Our target is ribulose-phosphate 3-epimerase from Campylobacterales.

Here is its sequence: MQIAPSLLSADFMRLQESLHPLQQADFFHIDVMDGHFVPNLTFGPCVLKNLKQYYNTPLDVHLMVENPLFFIDLYKDLQPAFITLHIENTPHLHRSVHYIKSLGIKAGLSLNPATSLEGLDYIIQDLDLVLLMSVNPGFGGQKFLPLVLDKLQAFKKRFPNYQGVLEVDGGINLQNASLLASCGANLLVVGSYLFNHQDPKNALLELQAIS

And here is the minibinder we start from: SAAEREIQRLMGRIRGLFAQIIRTAEEHGTTPEAVARAFRLYDQIRAIEEQMLETVAADARRRAIEEGRPPS

This is the structural model for those sequences.
Amino acid sequence: MQIAPSLLSADFMRLQESLHPLQQADFFHIDVMDGHFVPNLTFGPCVLKNLKQYYNTPLDVHLMVENPLFFIDLYKDLQPAFITLHIENTPHLHRSVHYIKSLGIKAGLSLNPATSLEGLDYIIQDLDLVLLMSVNPGFGGQKFLPLVLDKLQAFKKRFPNYQGVLEVDGGINLQNASLLASCGANLLVVGSYLFNHQDPKNALLELQAIS
Amino acid sequence: SAAEREIQRLMGRIRGLFAQIIRTAEEHGTTPEAVARAFRLYDQIRAIEEQMLETVAADARRRAIEEGRPPS
Repeated sequence: MQIAPSLLSADFMRLQESLHPLQQADFFHIDVMDGHFVPNLTFGPCVLKNLKQYYNTPLDVHLMVENPLFFIDLYKDLQPAFITLHIENTPHLHRSVHYIKSLGIKAGLSLNPATSLEGLDYIIQDLDLVLLMSVNPGFGGQKFLPLVLDKLQAFKKRFPNYQGVLEVDGGINLQNASLLASCGANLLVVGSYLFNHQDPKNALLELQAIS
Repeated sequence: SAAEREIQRLMGRIRGLFAQIIRTAEEHGTTPEAVARAFRLYDQIRAIEEQMLETVAADARRRAIEEGRPPS
């Protein structure tokens, strides 16, 4: 199982100390939100460029913003592994996905818990990543929504030829990670479970060992 | 600590500037003027991020000295 610790859950005062035990993660997940609660741009390009001096861990950038083009341009020079846009908030979806890919960056789309898979029908072949949210975005401390398990199964049926990443974010711990893996998820975004764990390095290795 | 309070103050300033970027996009869309304003607001955020990085680094150096470790 590939694991992306969410830096939203990291202590900025202790960012290097928080990330050091997690540096063997497959990605670092970055959330950019335009703000159902506190807007989050604390992990802008300056902070991330500094981080890249210490860690080789690839970046998984998630843009939850109404005007994604500005934010794509803001992050492009970091060459993240992924830039993921929300399907619900992206005007000109096809153009935005192809713009990301034209920069040599893998492109993803995320879906909120209630959002239908049908919106992917005409774009799925262009995607390197699909992110299924297991919480409603913009709310901290939310509980894992089991409906994402049914959505993963429906995704596999609807898109049997999809070869990209199938990512899940929200409320993930060791117990539900095994269920997500059995339903076809191959990248998990994990926040407070890792950063608040007594042994974050071992917790990461346990999550990564899930097959 | 004094470093933690300074970081919270700087994060509050970033939050205010980012809210202005969001409002610029809502009111004016993606016109060249709106994009230019958003980049000017981001330049202020970048300067604050540089301050935050220095504040954290200075605090880490201070803690290492107090604990008898080499500063990094």

All structures and binding effects here are computed predictions that experiments would have to confirm.

We begin with Phe18Met, in the binder's first helix. The starting design has no reliable placement on the target, so we cannot say what Phe18 touches. The mutation is a large predicted gain for binding, and this variant becomes the parent, which we build on until another outranks it. Met18 rests against the target's Asp34 and Phe71, where a flexible chain probably fits more easily than a rigid ring.

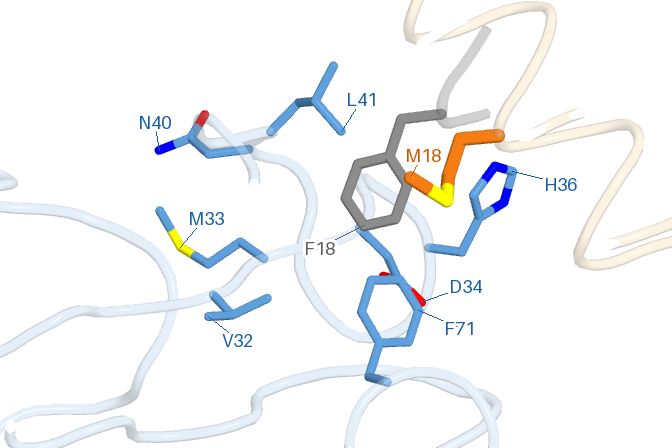
Phe18Met is shown with the old side chain gray, the new one orange, and target residues, including Asp34, Leu41 and Phe71, blue. The close-ups each come from a single predicted structure, whose polar contacts are dashed; the text goes by what most predictions agree on, which may be fewer bonds.

Next is Ile22Leu, one turn along, where the isoleucine lies against the target's Asp34 and His36. We examine predicted binding and find a large loss relative to the parent. The binder no longer settles convincingly anywhere. These side chains are the same size, so the position of the branch probably matters.

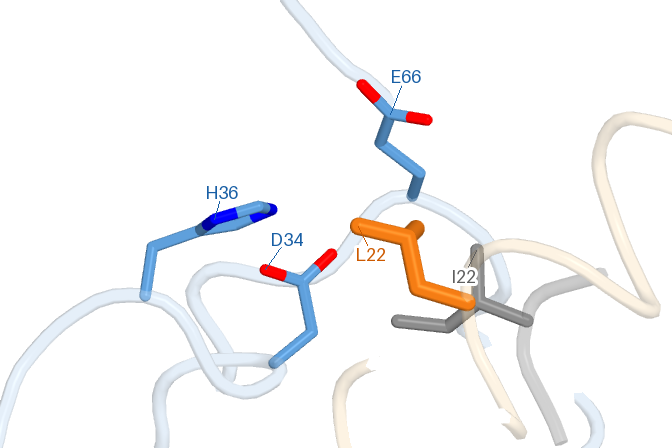
Ile22Leu appears beside the target's Asp34, His36 and Glu66.

Arg63Ser, in the second helix, replaces a positive charge that sits near another, the target's Arg14. Predicted affinity turns out far lower, with no dependable bound structure. The contacts do not explain this, since removing a like charge ought to help.

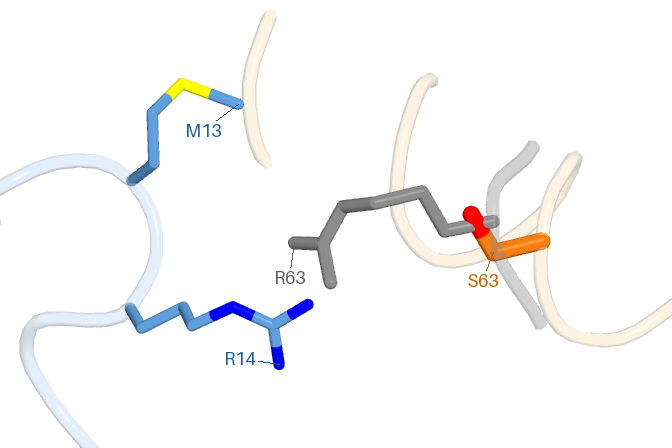
Arg63Ser is shown with the target's Met13 and Arg14.

Back in the first helix, Arg15Leu changes a residue that hydrogen-bonds to the backbone of the target's Pro39 and leans on its Leu41. Relative to the parent, modelled binding deteriorates sharply, and the binder's placement becomes uncertain. Leucine may be too short to reach this loop, and its side chain cannot form hydrogen bonds.

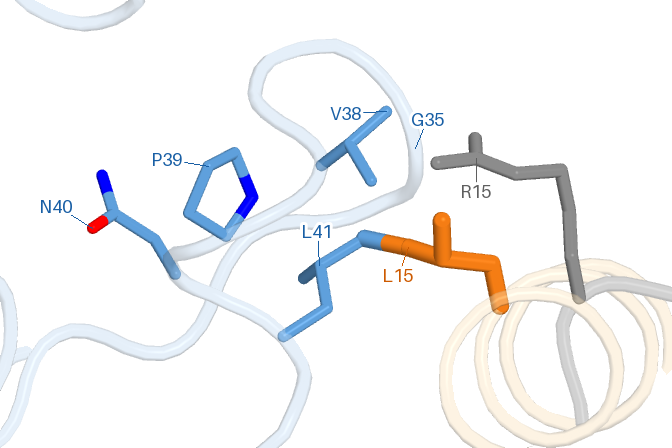
Arg15Leu is drawn with target residues including Pro39 and Leu41.

Arg46Thr shortens a second-helix residue that only grazes the target's Cys46. Against the parent, the prediction comes back better, and we carry the mutation forward. Thr46 now sits against that cysteine, and the binder's Glu49 gains contact with the target's Phe43. A compact side chain may let this stretch of helix nestle closer.

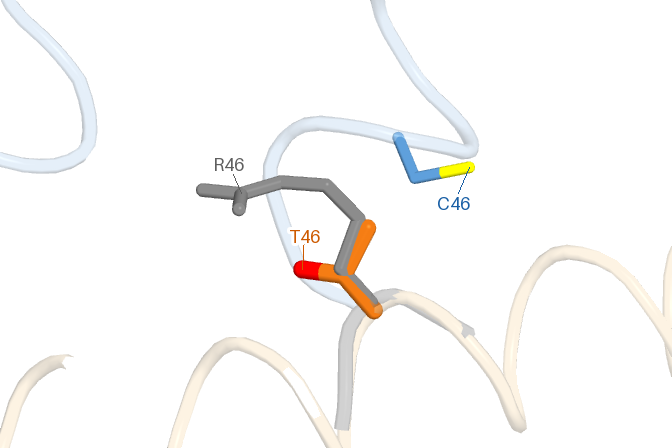
Arg46Thr appears next to the target's Cys46.

Ile21Val trims a first-helix side chain that rests on the target's Phe70. It is predicted to be roughly binding-neutral, so the parent stays. Valine still reaches the ring, while the binder's Ala25 and Phe39 pick up the target's Asn67 and Asp73, respectively. A slightly smaller hydrophobic residue seems sufficient here.

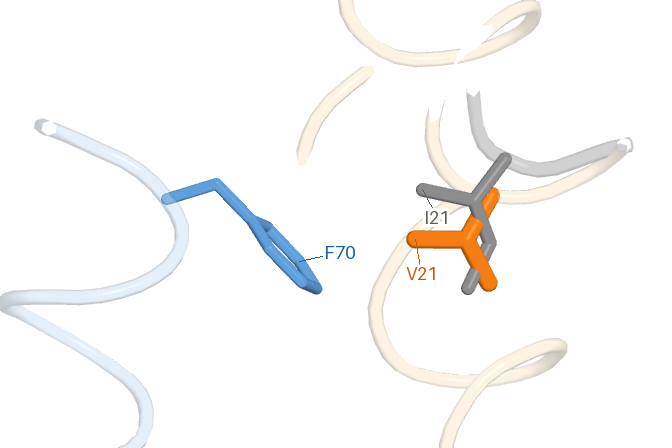
Ile21Val is shown with the target's Phe70.

In the second helix we try Glu49Asp. The glutamate lies along the target's Phe43 and Cys46 and hydrogen-bonds to the backbone of its Gly44. When we look at computed binding, the result is a heavy loss against the parent, with no trustworthy placement. Aspartate keeps the charge but is one carbon shorter, which suggests that reach is essential.

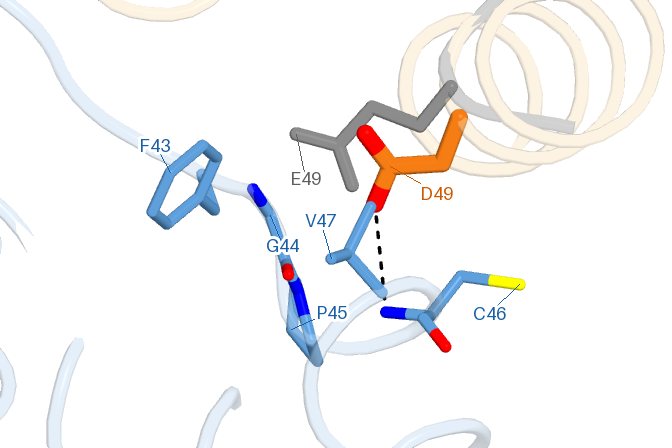
Glu49Asp is drawn with the target stretch from Phe43 to Val47.

This round pairs two first-helix mutations, Ile7Val/Glu26Arg. Ile7 touches the target's Phe12, while Glu26 has no consistent partner. Predicted affinity turns out higher, and both mutations enter the parent. Val7 touches the target's Phe12 and Met13, and Arg26 forms a salt bridge with its Glu66, although the binder's Arg15 loses its hydrogen bond to the target's Pro39. Matching opposite charges is a plausible reason, but this round alone cannot separate the two mutations.

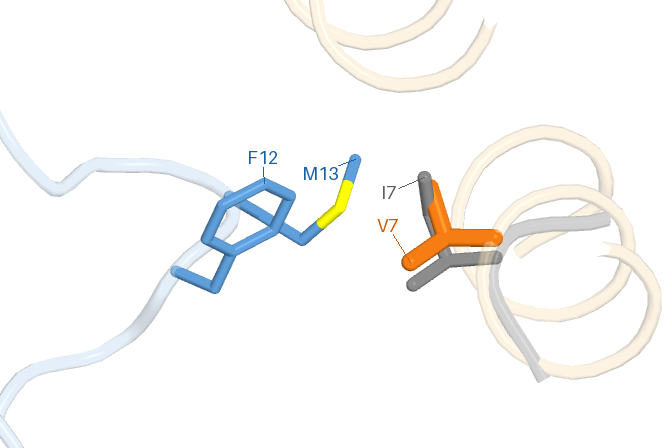
Ile7Val appears with the target's Phe12 and Met13.

Ala25Thr enlarges a first-helix residue that just brushes the target's Asn67. Relative to the parent, expected binding stays about the same, and we keep alanine. The threonine both contacts Asn67 and hydrogen-bonds to it. That bond may merely repay the cost of taking two polar groups away from water.

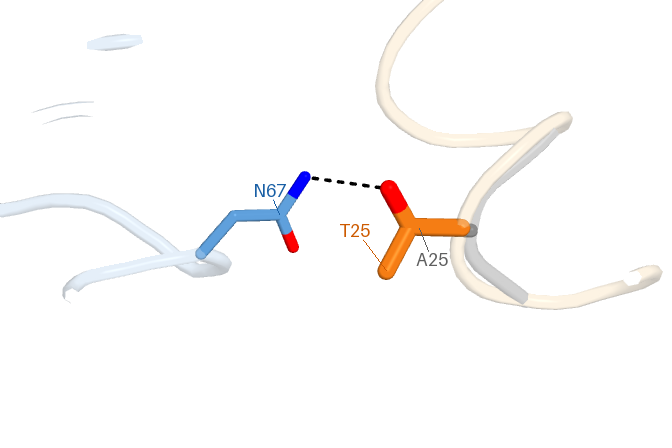
Ala25Thr is shown beside the target's Asn67.

Ala38Ile adds bulk in the second helix, where alanine meets the target's Phe70. Against the parent, the prediction comes back worse. Ile38 touches the ring too, but the binder's Ile21 loses it, so the larger residue probably crowds a spot that the two helices share.

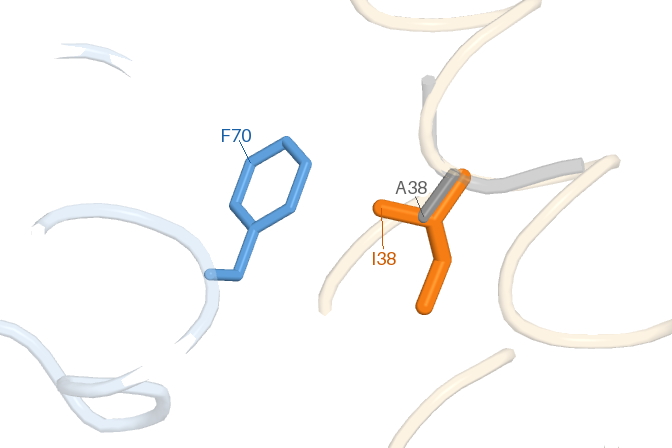
Ala38Ile is drawn with the target's Phe70.

Val7Ile restores the starting residue where valine touches the target's Phe12 and Met13. It is essentially binding-neutral in the prediction, and valine stays. Ile7 keeps only Phe12, and the binder's Leu53 loses the target's Cys46. Because this variant retains Arg26 and does about as well, the earlier paired gain probably comes mainly from Glu26Arg.

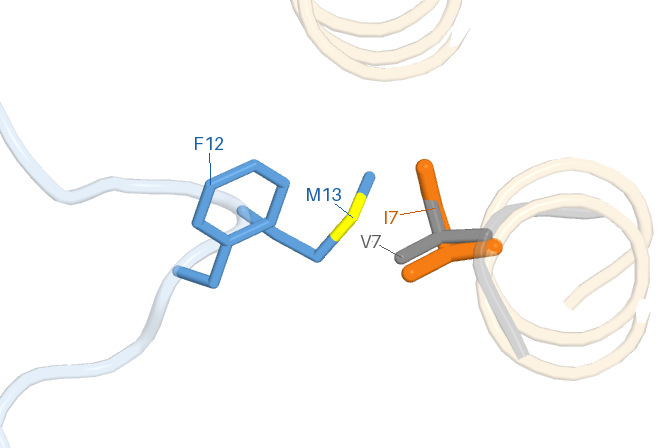
Val7Ile appears with the target's Phe12 and Met13.

We return to Ile22Leu in the current parent, where isoleucine contacts the target's Asp34, His36 and Glu66. We examine modelled binding, and the result is a loss. This time the binder stays in place, but leucine keeps only His36. That supports the idea that isoleucine's shape suits the surface these loops form.

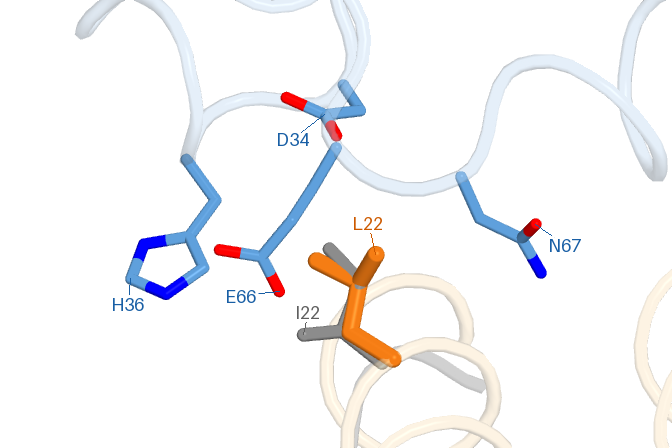
Ile22Leu is shown among the target's Asp34, His36, Glu66 and Asn67.

Glu49Ile puts a hydrophobic side chain where glutamate touches the target's Phe43 and Cys46 and bonds to its Gly44 backbone. Computed affinity turns out far lower, and no credible bound arrangement emerges. Taken with the aspartate result, this suggests that the position needs both length and a hydrogen-bond acceptor at the tip.

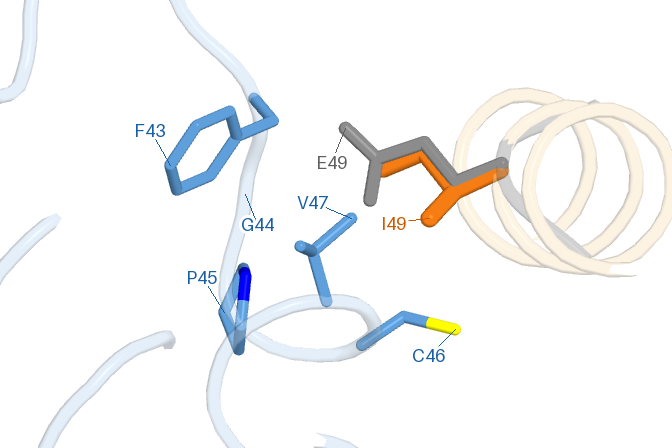
Glu49Ile is laid onto the parent's pose, beside the target's Phe43, Gly44 and Cys46.

Gly16Glu changes a first-helix residue with no lasting target contact. Relative to the parent, predicted binding is largely unchanged, so glycine remains. The glutamate finds no steady partner either, presumably because this position lies outside the interface.

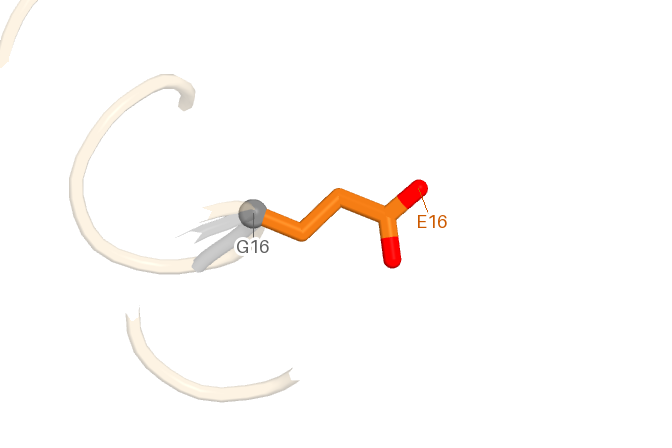
Gly16Glu is shown with no target residue near enough to draw.

Now take Tyr42Ile/Glu50Leu, both in the second helix. Tyr42 lies against the target's Pro45, Phe70 and Leu74, while Glu50 skims its Cys46. Against the parent, the prediction comes back far worse. Ile42 loses Pro45, and Leu50 settles against Cys46. The first helix's contacts also shift: Met11 and Arg15 trade the target's Leu41 for its Phe12 and Val38, respectively, Met18 gains the target's Pro39, and Ile22 loses the target's His36. Removing the broad ring may reseat the binder, though we cannot blame either mutation alone.

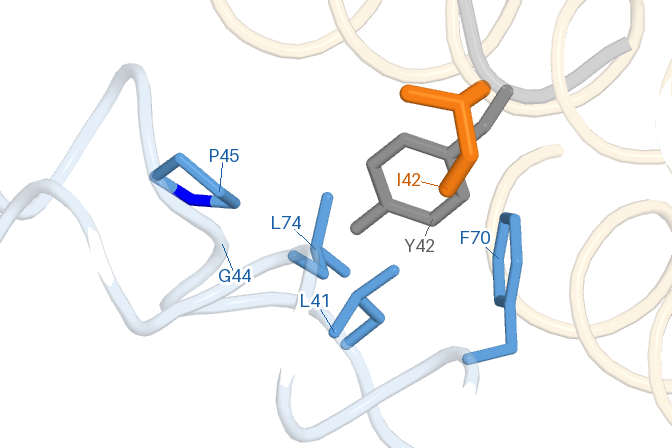
Tyr42Ile is drawn with target residues including Pro45, Phe70 and Leu74.

Arg63Ala revisits the second-helix arginine, which now touches the target's like-charged Arg14 and forms a salt bridge with its Glu17. The mutation is predicted to be about binding-neutral, and we keep arginine. Ala63 hardly reaches Arg14, but the binder's Asp59 gains a salt bridge to it, which may compensate. Serine may fare worse because it favors a helix less than alanine does, or because that earlier parent is less forgiving.

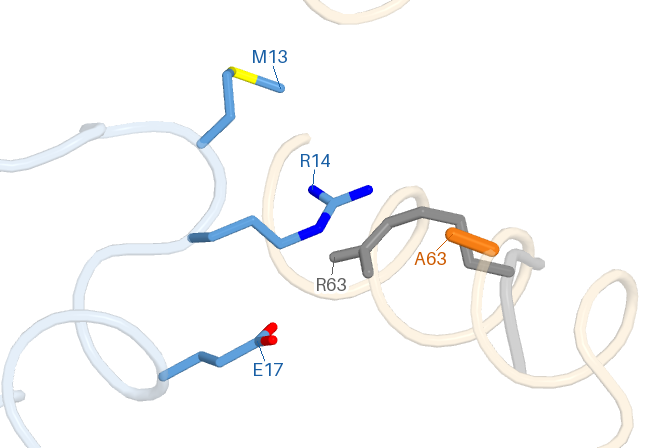
Arg63Ala appears with the target's Met13, Arg14 and Glu17.

Met11Leu/Arg26Leu alters two first-helix residues: Met11 rests on the target's Leu41, and Arg26 pairs with its Glu66. We examine predicted binding and find a large loss relative to the parent. Leu11 scarcely reaches Leu41, the binder's Ile14 loses it too, and Leu26 has no stable partner, although the binder's Glu49 gains packing against the target's Gly44. The lost salt bridge, the looser cover over Leu41, or both could be responsible.

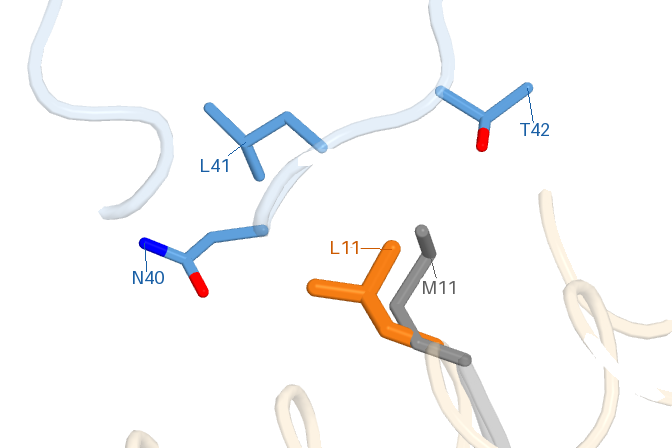
Met11Leu is shown with the target's Asn40, Leu41 and Thr42.

The best design of the series therefore carries Ile7Val/Phe18Met/Glu26Arg/Arg46Thr. It ranks far above the start in predicted binding, with a confidently modelled interface.

Its sequence is: SAAEREVQRLMGRIRGLMAQIIRTAREHGTTPEAVARAFRLYDQITAIEEQMLETVAADARRRAIEEGRPPS

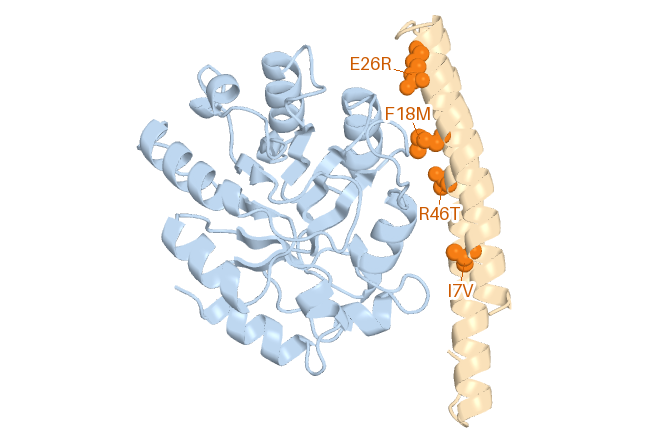
The whole complex shows the target in pale blue and the binder in pale orange, with side chains that differ from the start as orange spheres.

So what does this target want from a binder? Along the first helix, the predictions favor a flexible methionine at 18 against the target's Asp34, Leu41 and Phe71, isoleucine at 22 against its Asp34, His36 and Glu66, and a positive charge at 26 opposite that glutamate. They also favor arginine over leucine at 15, which joins the binder's Met11 and Ile14 around the target's Leu41.

Along the second helix, they favor a small residue at 38 beside the target's Phe70, compact threonine over arginine at 46, and glutamate at 49, long enough to reach the target's Gly44 backbone. The binder's Met11 and Tyr42 look worth keeping, though each is changed only as part of a pair. Binder positions 7, 16, 21 and 25 tolerate the alternatives tried, while the evidence at 63 is mixed.

The predictions argue against phenylalanine at 18, added bulk at 38, and a shorter or nonpolar residue at 49. Be especially wary of swaps that look conservative, such as Ile22Leu and Glu49Asp, because the loops of this target appear to select for shape and reach as well as chemistry.